Biochemist: The target is a cyanobacterial branched-chain amino acid ABC transporter ATP-binding protein, or possibly one domain of it: MEVPPPPSITPRQMNLLRVVASMAWSDGELATEEVNVMLDQFSRLFAKQEQQQQELQQELRDYLMQNIPLEELIPKLETQPERELVLILGYEVINSSSRTPDEPKINPDEAAAYQKLLDLLNLPSEVVERLEVEMDNPSDSKAQLIETITRKLGEFIHK

The starting design is a 63-residue minibinder: SRRRRRKLRAIIRIIRALARAFRRARRGRGDDDDDDDEYPSFTSQDWFLFFIIFDVALAFLKA

Predicted starting complex, target first:
Amino acid sequence: MEVPPPPSITPRQMNLLRVVASMAWSDGELATEEVNVMLDQFSRLFAKQEQQQQELQQELRDYLMQNIPLEELIPKLETQPERELVLILGYEVINSSSRTPDEPKINPDEAAAYQKLLDLLNLPSEVVERLEVEMDNPSDSKAQLIETITRKLGEFIHK
Amino acid sequence: SRRRRRKLRAIIRIIRALARAFRRARRGRGDDDDDDDEYPSFTSQDWFLFFIIFDVALAFLKA
């Protein structure tokens, strides 16, 4: 049985996005070692067999080359638990990058990216503050992260 | 760079947590994956969420 395909977009939307992608997406960053690791880990969510994983990785690369802007994608998240999951990702990534003493806590590019994400997610400020406090809990960051993700994903799936 | 690799490790932790939570939630209780080849069916909305998560992760990796 085949892995379910990604959500389709219309041919007109595809053509417009290809024009935008060709103007903005011209570097080889999708071929870096780090992106290859991400593709491997993501493909394992959807397939057990190596051949199917490799096929999914290629489809993900082709899809990412379309470079659909987050401004078009994030508003289509229908539920608050989905949007909260995306916030959790952004916050954890930024905070993990600041954990060495020889680097600033957050660099300007990361701060700008996080602020852009917040604007797009359009979550109530009290929700954002609550999640940030919850993720800043120093007692056990790995266990807390897994518990938070599990709770939010369950809310999304069982809504 | 070392900063990029730290961000990658955080992303991988989140991806693995999502995978475990998703399989558990989609399959329900008592019908855990005892069959090596059975993955849960993914809806179009599941795929959309996962693509957005990947896209956001990539944006932060690049920042």

How does it sit?

Structural biologist: Two helices, joined by an acidic loop, lie against a largely helical, hydrophobic surface. The first runs from the target's Glu110 past Met38 to Ile157; the second presents aromatic and aliphatic side chains to the target's Phe42, Leu70 and Leu89. Every structure and outcome here is a model's prediction, untested by experiment.

Biochemist: Consider alanine in place of the binder's Arg23, isoleucine in place of Glu38 and arginine in place of Leu49. Do they raise, lower or preserve binding?

Structural biologist: They lower predicted binding, and no reliable pose emerges. Arg23 and Glu38 hardly engage the target, but Leu49 rests on its Glu82 and Phe156, a spot that may tolerate charge poorly. The starting design remains the incumbent, our best so far.

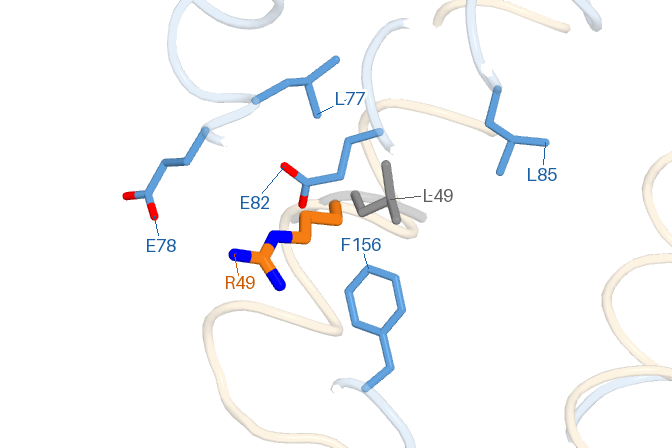
Arginine in place of Leu49 near the target's Glu82 and Phe156, with the old side chain gray, the new orange and target residues blue. Dashes in these pictures mark polar contacts in a single prediction; the description keeps to bonds found in a majority of the models.

Biochemist: Would it bind better or worse with glutamate in place of Ala25, leucine in place of Phe42 and histidine in place of Asp55?

Structural biologist: Better, in the model, so all three carry forward. Glu25 keeps the target's Ile157, reaches Gly154 and hydrogen-bonds to His158. Leu42 lets go of the target's Phe46. His55 still meets its Leu70, perhaps suiting that greasy neighbor better than a carboxylate. The credit can't be divided.

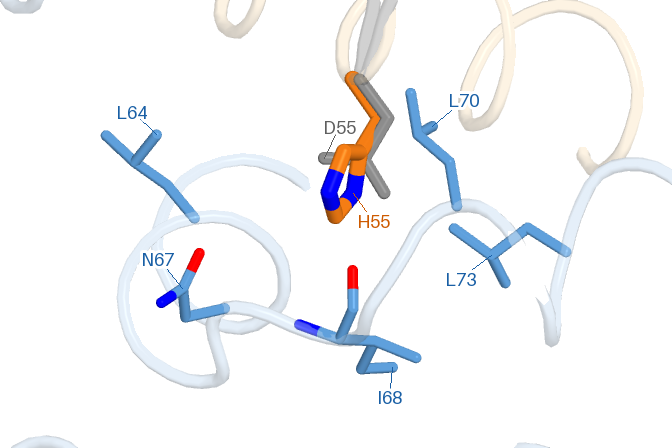
Histidine in place of Asp55, with the target's Leu64, Leu70 and Leu73.

Biochemist: Classify phenylalanine in place of Ile15: enhancing, neutral or detrimental?

Structural biologist: Enhancing, by prediction. Isoleucine only grazes the target's Phe42 and Leu45, whereas the ring settles against Met38, Gln41 and Phe42, probably filling spare room. This lone substitution earns the credit and joins the incumbent.

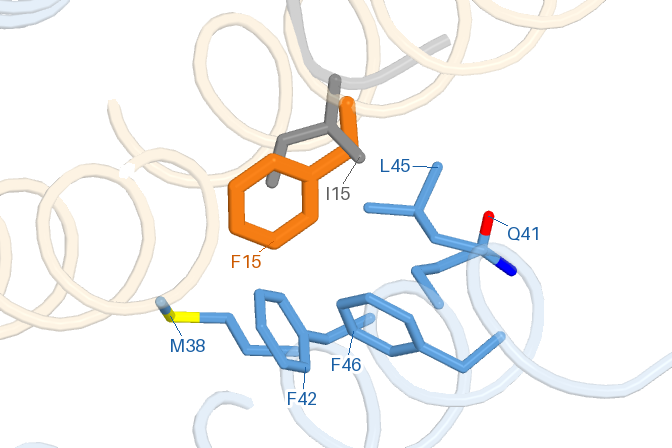
Phenylalanine in place of Ile15, with the target's Met38, Gln41 and Phe42.

Biochemist: Would ordering isoleucine in place of Arg3, leucine in place of Phe48 and glutamine in place of Leu61 give me a better binder?

Structural biologist: No, a computed equivalent, so the incumbent stays. Ile3 forfeits salt bridges to the target's Glu103 and Glu110, and Leu48 keeps Lys76 but loses Leu16 and Leu77. Closer packing of Gln61 on the target's Glu34 and Met38 may compensate, as may a new salt bridge from the binder's Arg4 to that glutamate.

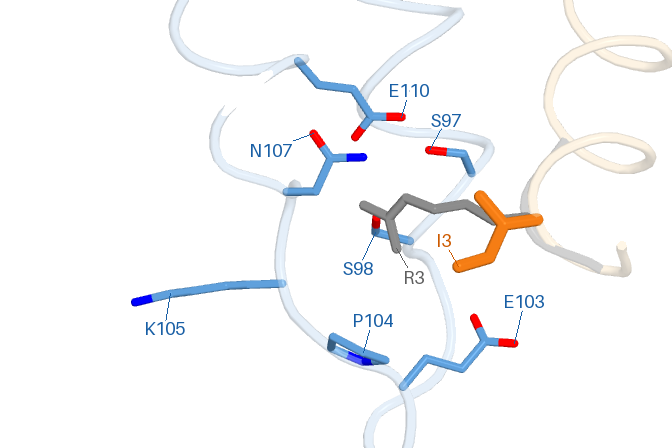
Isoleucine in place of Arg3, with the target's Ser97, Glu103 and Glu110.

Biochemist: Should I expect a boost from lysine in place of Arg26, glutamate in place of Phe54 and asparagine in place of His55?

Structural biologist: No, expect a steep decline. Lys26 loosens from the target's Ile157, and Asn55 loses Val20. Glu54 drops the target's Leu39 and puts a charge against Met38 and Phe42, which is likely costly in such oily surroundings.

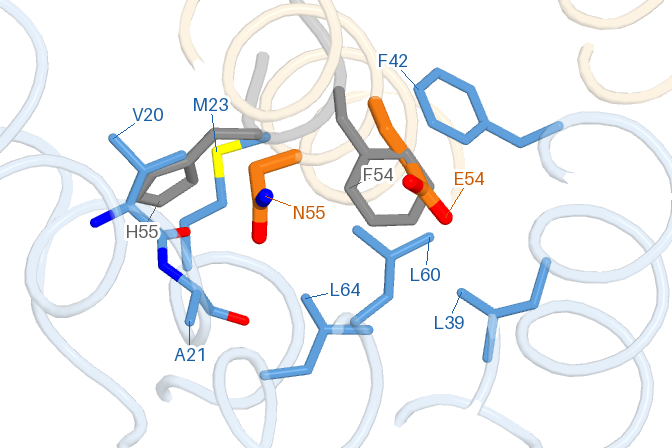
Asparagine in place of His55 and glutamate in place of Phe54, with the target's Val20, Leu39 and Phe42.

Biochemist: Does serine in place of Arg16 lose or gain affinity against the incumbent?

Structural biologist: Neither, as modelled. Arginine just brushes the target's Gln41 and serine its Leu45, so the long side chain seems dispensable here. The incumbent keeps Arg16.

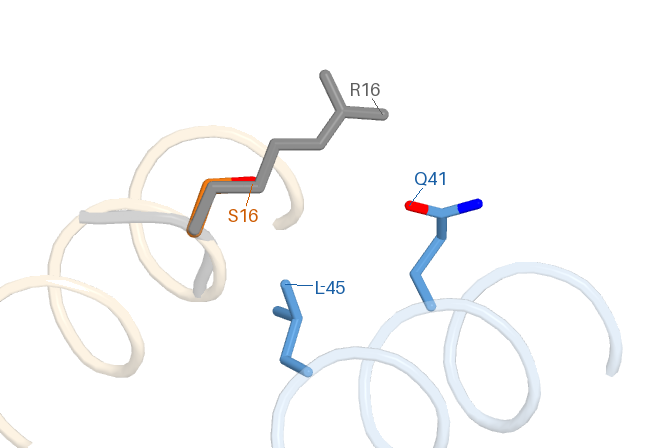
Serine in place of Arg16, with the target's Gln41 and Leu45.

Biochemist: Consider methionine in place of Leu8, glycine in place of Ala19 and threonine in place of Leu49. Is binding raised, lowered or preserved?

Structural biologist: Sharply lowered, the prediction says, although Met8 adds the target's Val37 and Thr49 a hydrogen bond to Glu82. Gly19 slips from the target's Leu45, and the binder's Phe22 and Phe48 lose some packing. Glycine may weaken the helix, and threonine offers less hydrophobic surface than leucine.

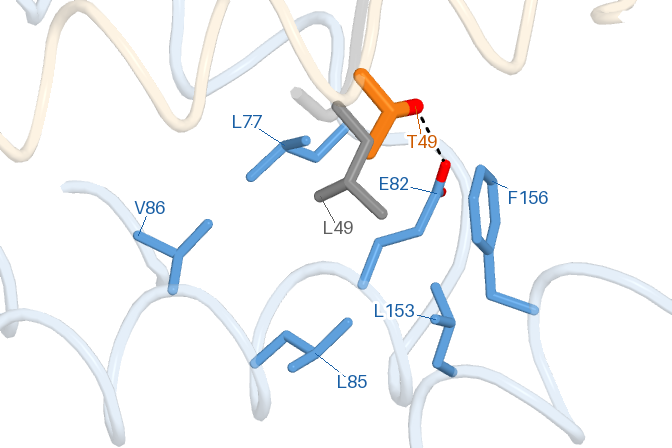
Threonine in place of Leu49, with the target's Glu82, Leu85 and Phe156.

Biochemist: Better or worse with threonine in place of Arg6, leucine in place of Lys7 and leucine in place of Phe60?

Structural biologist: Much worse, apparently, with no dependable pose predicted. Neither replacement at 6 or 7 can preserve the salt bridges to the target's Glu103 and Glu110. Phe60 nestles among its Gly90, Val93, Ile94, Ala113, Tyr114 and Leu117, a pocket leucine may underfill.

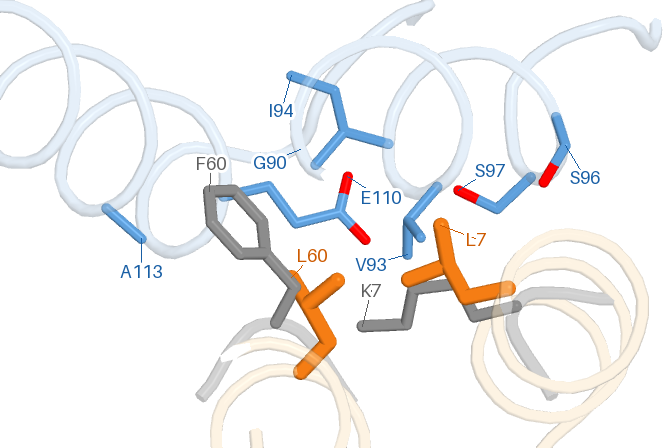
Leucines in place of Phe60 and Lys7, overlaid on the incumbent's pose, with the target's Val93, Ile94 and Glu110.

Biochemist: How would you classify histidine in place of Leu8, lysine in place of Leu49 and asparagine in place of Ala63?

Structural biologist: Strongly detrimental in the model, which can't place this variant confidently. Leu8 covers the target's Glu34 and Met38, Leu49 its Glu82 and Phe156, and Ala63 its Asp109 and Glu110. All turn polar, and the nearby acid evidently isn't enough to rescue a variant with lysine at 49.

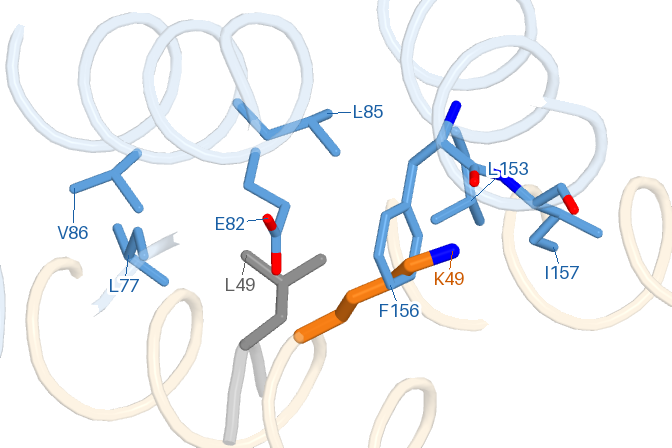
Lysine in place of Leu49, overlaid on the incumbent's pose, with the target's Glu82, Leu85 and Phe156.

Biochemist: Would ordering alanine in place of Leu18, tyrosine in place of Phe54 and asparagine in place of Ala59 get me a better binder?

Structural biologist: No, a far worse one is predicted, its pose uncertain. Leu18 only skims the target's Ile149 and Leu153, and Ala59 touches Met23. Phe54 sits against the target's Met38, Leu39 and Phe42, where an added hydroxyl may find no partner.

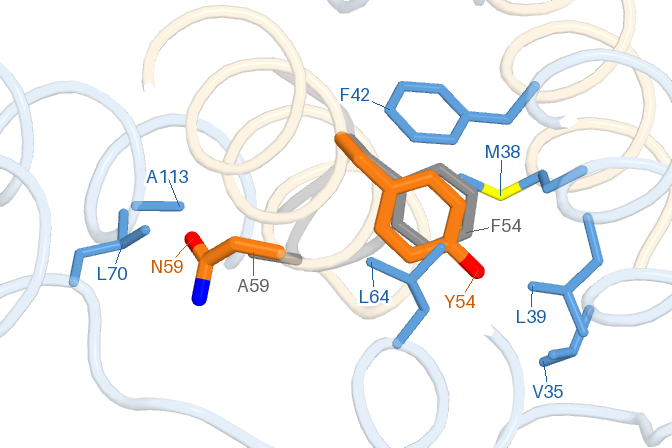
Tyrosine in place of Phe54 and asparagine in place of Ala59, with the target's Met38, Leu39 and Phe42.

Biochemist: Should leucine in place of Lys7, tryptophan in place of Phe50 and alanine in place of Val56 boost binding?

Structural biologist: No, expect a large drop; the modelled pose is unreliable. Leu7 can't pair with the target's Glu110, and tryptophan may crowd its Phe42 and Phe46. Alanine probably leaves a cavity where Val56 meets the target's Leu70, Val86, Leu89 and Leu117.

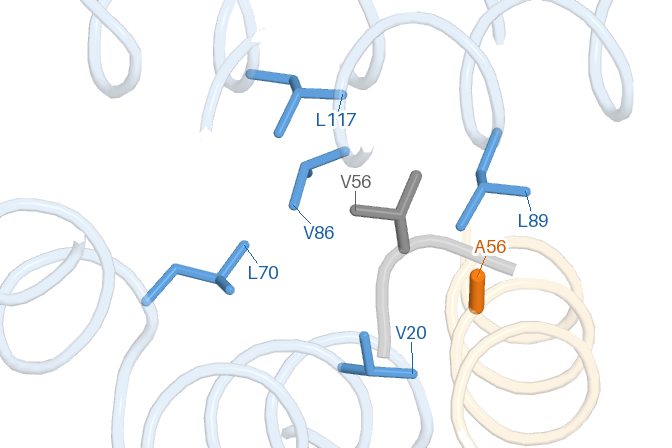
Alanine in place of Val56, with the target's Leu70, Val86, Leu89 and Leu117.

Biochemist: Is affinity lost or gained with tyrosine in place of Leu18, isoleucine in place of Ala21 and glutamine in place of Lys62?

Structural biologist: Gained, by prediction, making this the incumbent. Unlike the loosely seated leucine, Tyr18 packs against the target's Leu85 and Ile149 and hydrogen-bonds to the Leu85 backbone. Ile21 extends alanine's contact with the target's Thr150 to Ile146, Ile149 and Leu153. Position 62 stays peripheral. Fuller packing plausibly explains the gain, though no substitution is isolated.

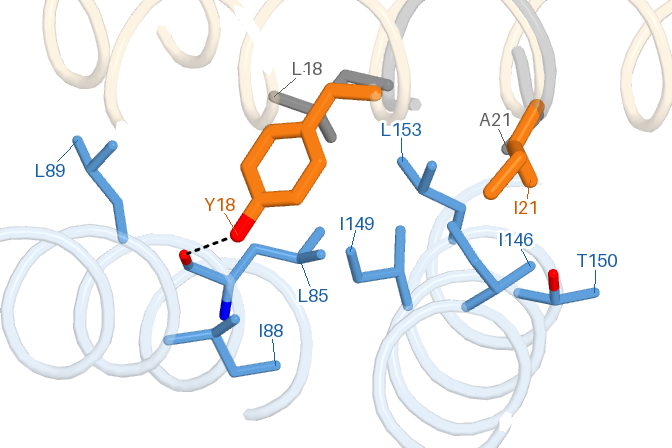
Tyrosine in place of Leu18 and isoleucine in place of Ala21, with the target's Leu85, Ile149 and Leu153.

Biochemist: Consider methionine in place of Leu8, tyrosine in place of Asp46 and histidine in place of Phe54. Do they raise, lower or preserve binding?

Structural biologist: They greatly lower predicted binding, leaving no trustworthy pose. Leu8 lies on the target's Val37 and Met38, and Asp46 on Phe156. Phe54 now also reaches the target's Leu60 and Leu64, and histidine may be too polar for that pocket.

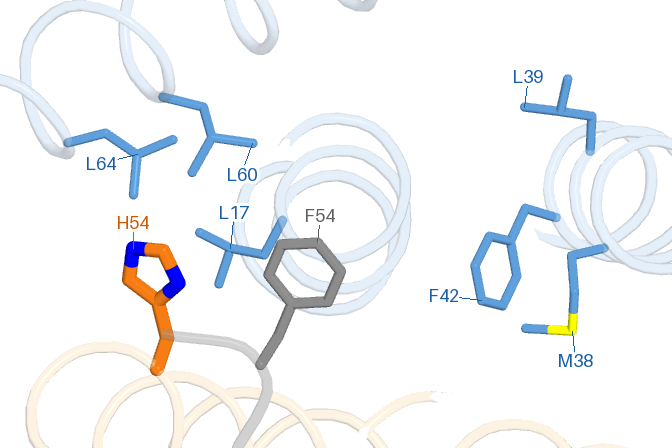
Histidine in place of Phe54, with the target's Leu39, Phe42, Leu60 and Leu64.

Biochemist: Would it bind better or worse with alanine in place of Phe15 and tyrosines in place of Val56 and Leu61?

Structural biologist: Far worse, says the model, which finds no convincing pose. Alanine removes the ring lying on the target's Met38 and Phe42. Tyrosine may overfill the site around Val56, and adds bulk at 61 beside the target's Glu34 and Met38.

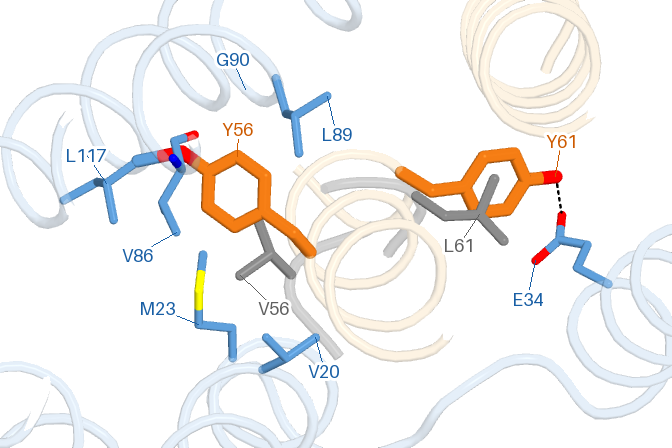
Tyrosines in place of Val56 and Leu61, with the target's Glu34, Val86, Leu89 and Leu117.

Biochemist: Classify tyrosine in place of Lys7, asparagine in place of Phe15 and valine in place of Ala17.

Structural biologist: Heavily detrimental, as computed, with the pose unresolved. Ala17 scarcely reaches the target, so the likelier causes are losing the lysine's salt bridge to the target's Glu110 and the ring's packing on its Met38 and Phe42.

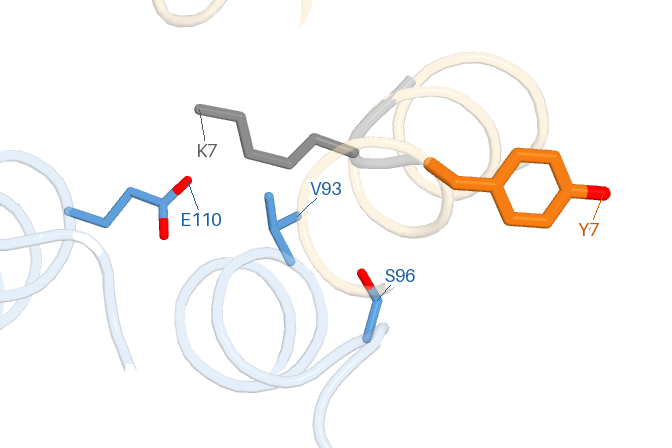
Tyrosine in place of Lys7, overlaid on the incumbent's pose, with the target's Val93, Ser96 and Glu110.

Biochemist: Would ordering leucine in place of Gln45, glycine in place of Asp46 and proline in place of Ala57 improve on the incumbent?

Structural biologist: No, expect a much worse binder, without a settled pose. Leucine can't make Gln45's hydrogen bond to the target's Glu82, and glycine removes a side chain touching Phe156. Proline probably distorts the second helix where Ala57 meets the target's Leu89.

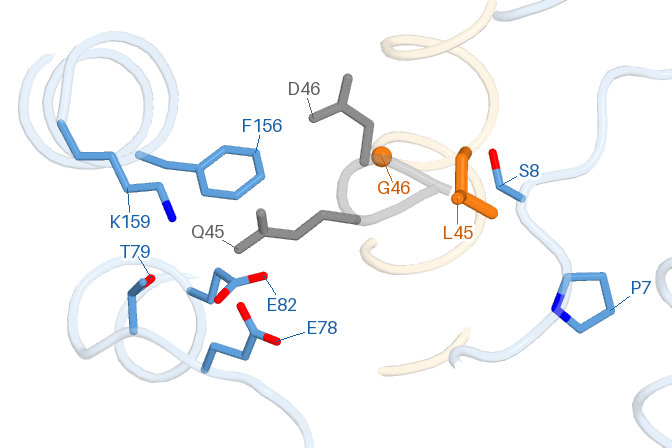
Leucine in place of Gln45 and glycine in place of Asp46, overlaid on the incumbent's pose, with the target's Glu82 and Phe156.

Biochemist: Should I expect a boost from histidine in place of Arg3, phenylalanine in place of Asp46 and tryptophan in place of Leu61?

Structural biologist: No, a large decline is predicted, and the pose is doubtful. Arg3 pairs with the target's Glu110, yet an earlier variant tolerates its loss. The new rings may crowd the target's Phe156 and Met38, but the contacts don't settle it.

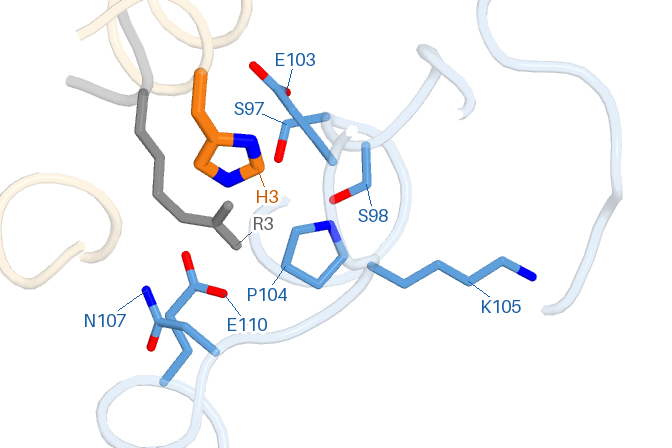
Histidine in place of Arg3, with the target's Glu103, Lys105 and Glu110.

Biochemist: Do tyrosines in place of Ile12 and Gln45, with methionine in place of Ala63, lose or gain affinity?

Structural biologist: They lose a great deal of predicted affinity, along with any clear pose. The original residues meet the target's Gln41, Glu82 and Asp109, respectively. Each replacement is bulkier, so crowding is plausible, and the glutamine's hydrogen bond may be missed.

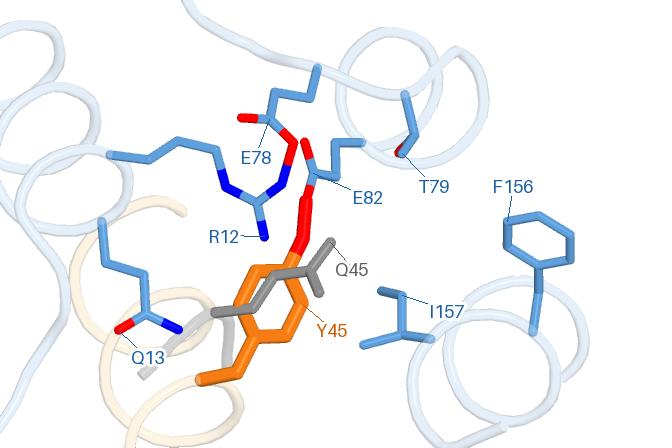
Tyrosine in place of Gln45, with the target's Glu78, Glu82 and Phe156.

Biochemist: Which design is best overall?

Structural biologist: The incumbent carrying Phe15, Tyr18, Ile21, Glu25, Leu42, His55 and Gln62. It is predicted to bind far better than the start, with a confident interface: SRRRRRKLRAIIRIFRAYARIFRRERRGRGDDDDDDDEYPSLTSQDWFLFFIIFHVALAFLQA

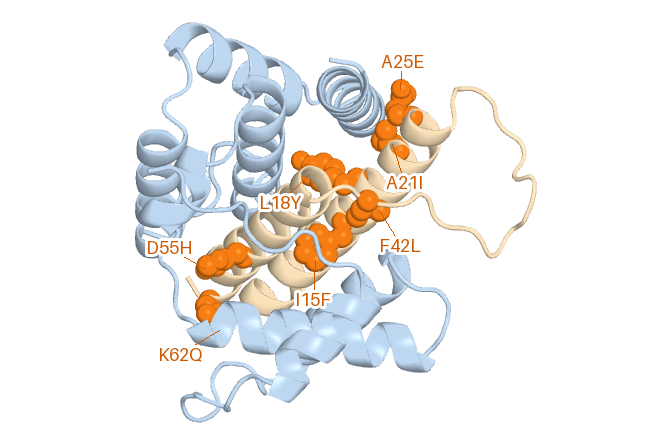
The whole final complex, target pale blue and binder pale orange, with side chains that differ from the start as orange spheres.

Biochemist: What does this target want from a binder?

Structural biologist: The predictions favor fuller hydrophobic packing along the binder's first helix: phenylalanine at 15 against the target's Met38 and Phe42, tyrosine at 18 bonding to its Leu85 backbone, and isoleucine at 21 against its Ile149. On the second helix, they favor keeping Leu49, Phe54, Val56 and Phe60 in their largely greasy sites. Useful polar partners appear to be the binder's Lys7, Gln45 and His55, facing the target's Glu110, Glu82 and Tyr63, respectively.

Most of this is inferred from combined substitutions, but the predictions argue against polar groups at 49 or 54, shrinking 15 or 60, resizing 56, and putting glycine or proline within the helices.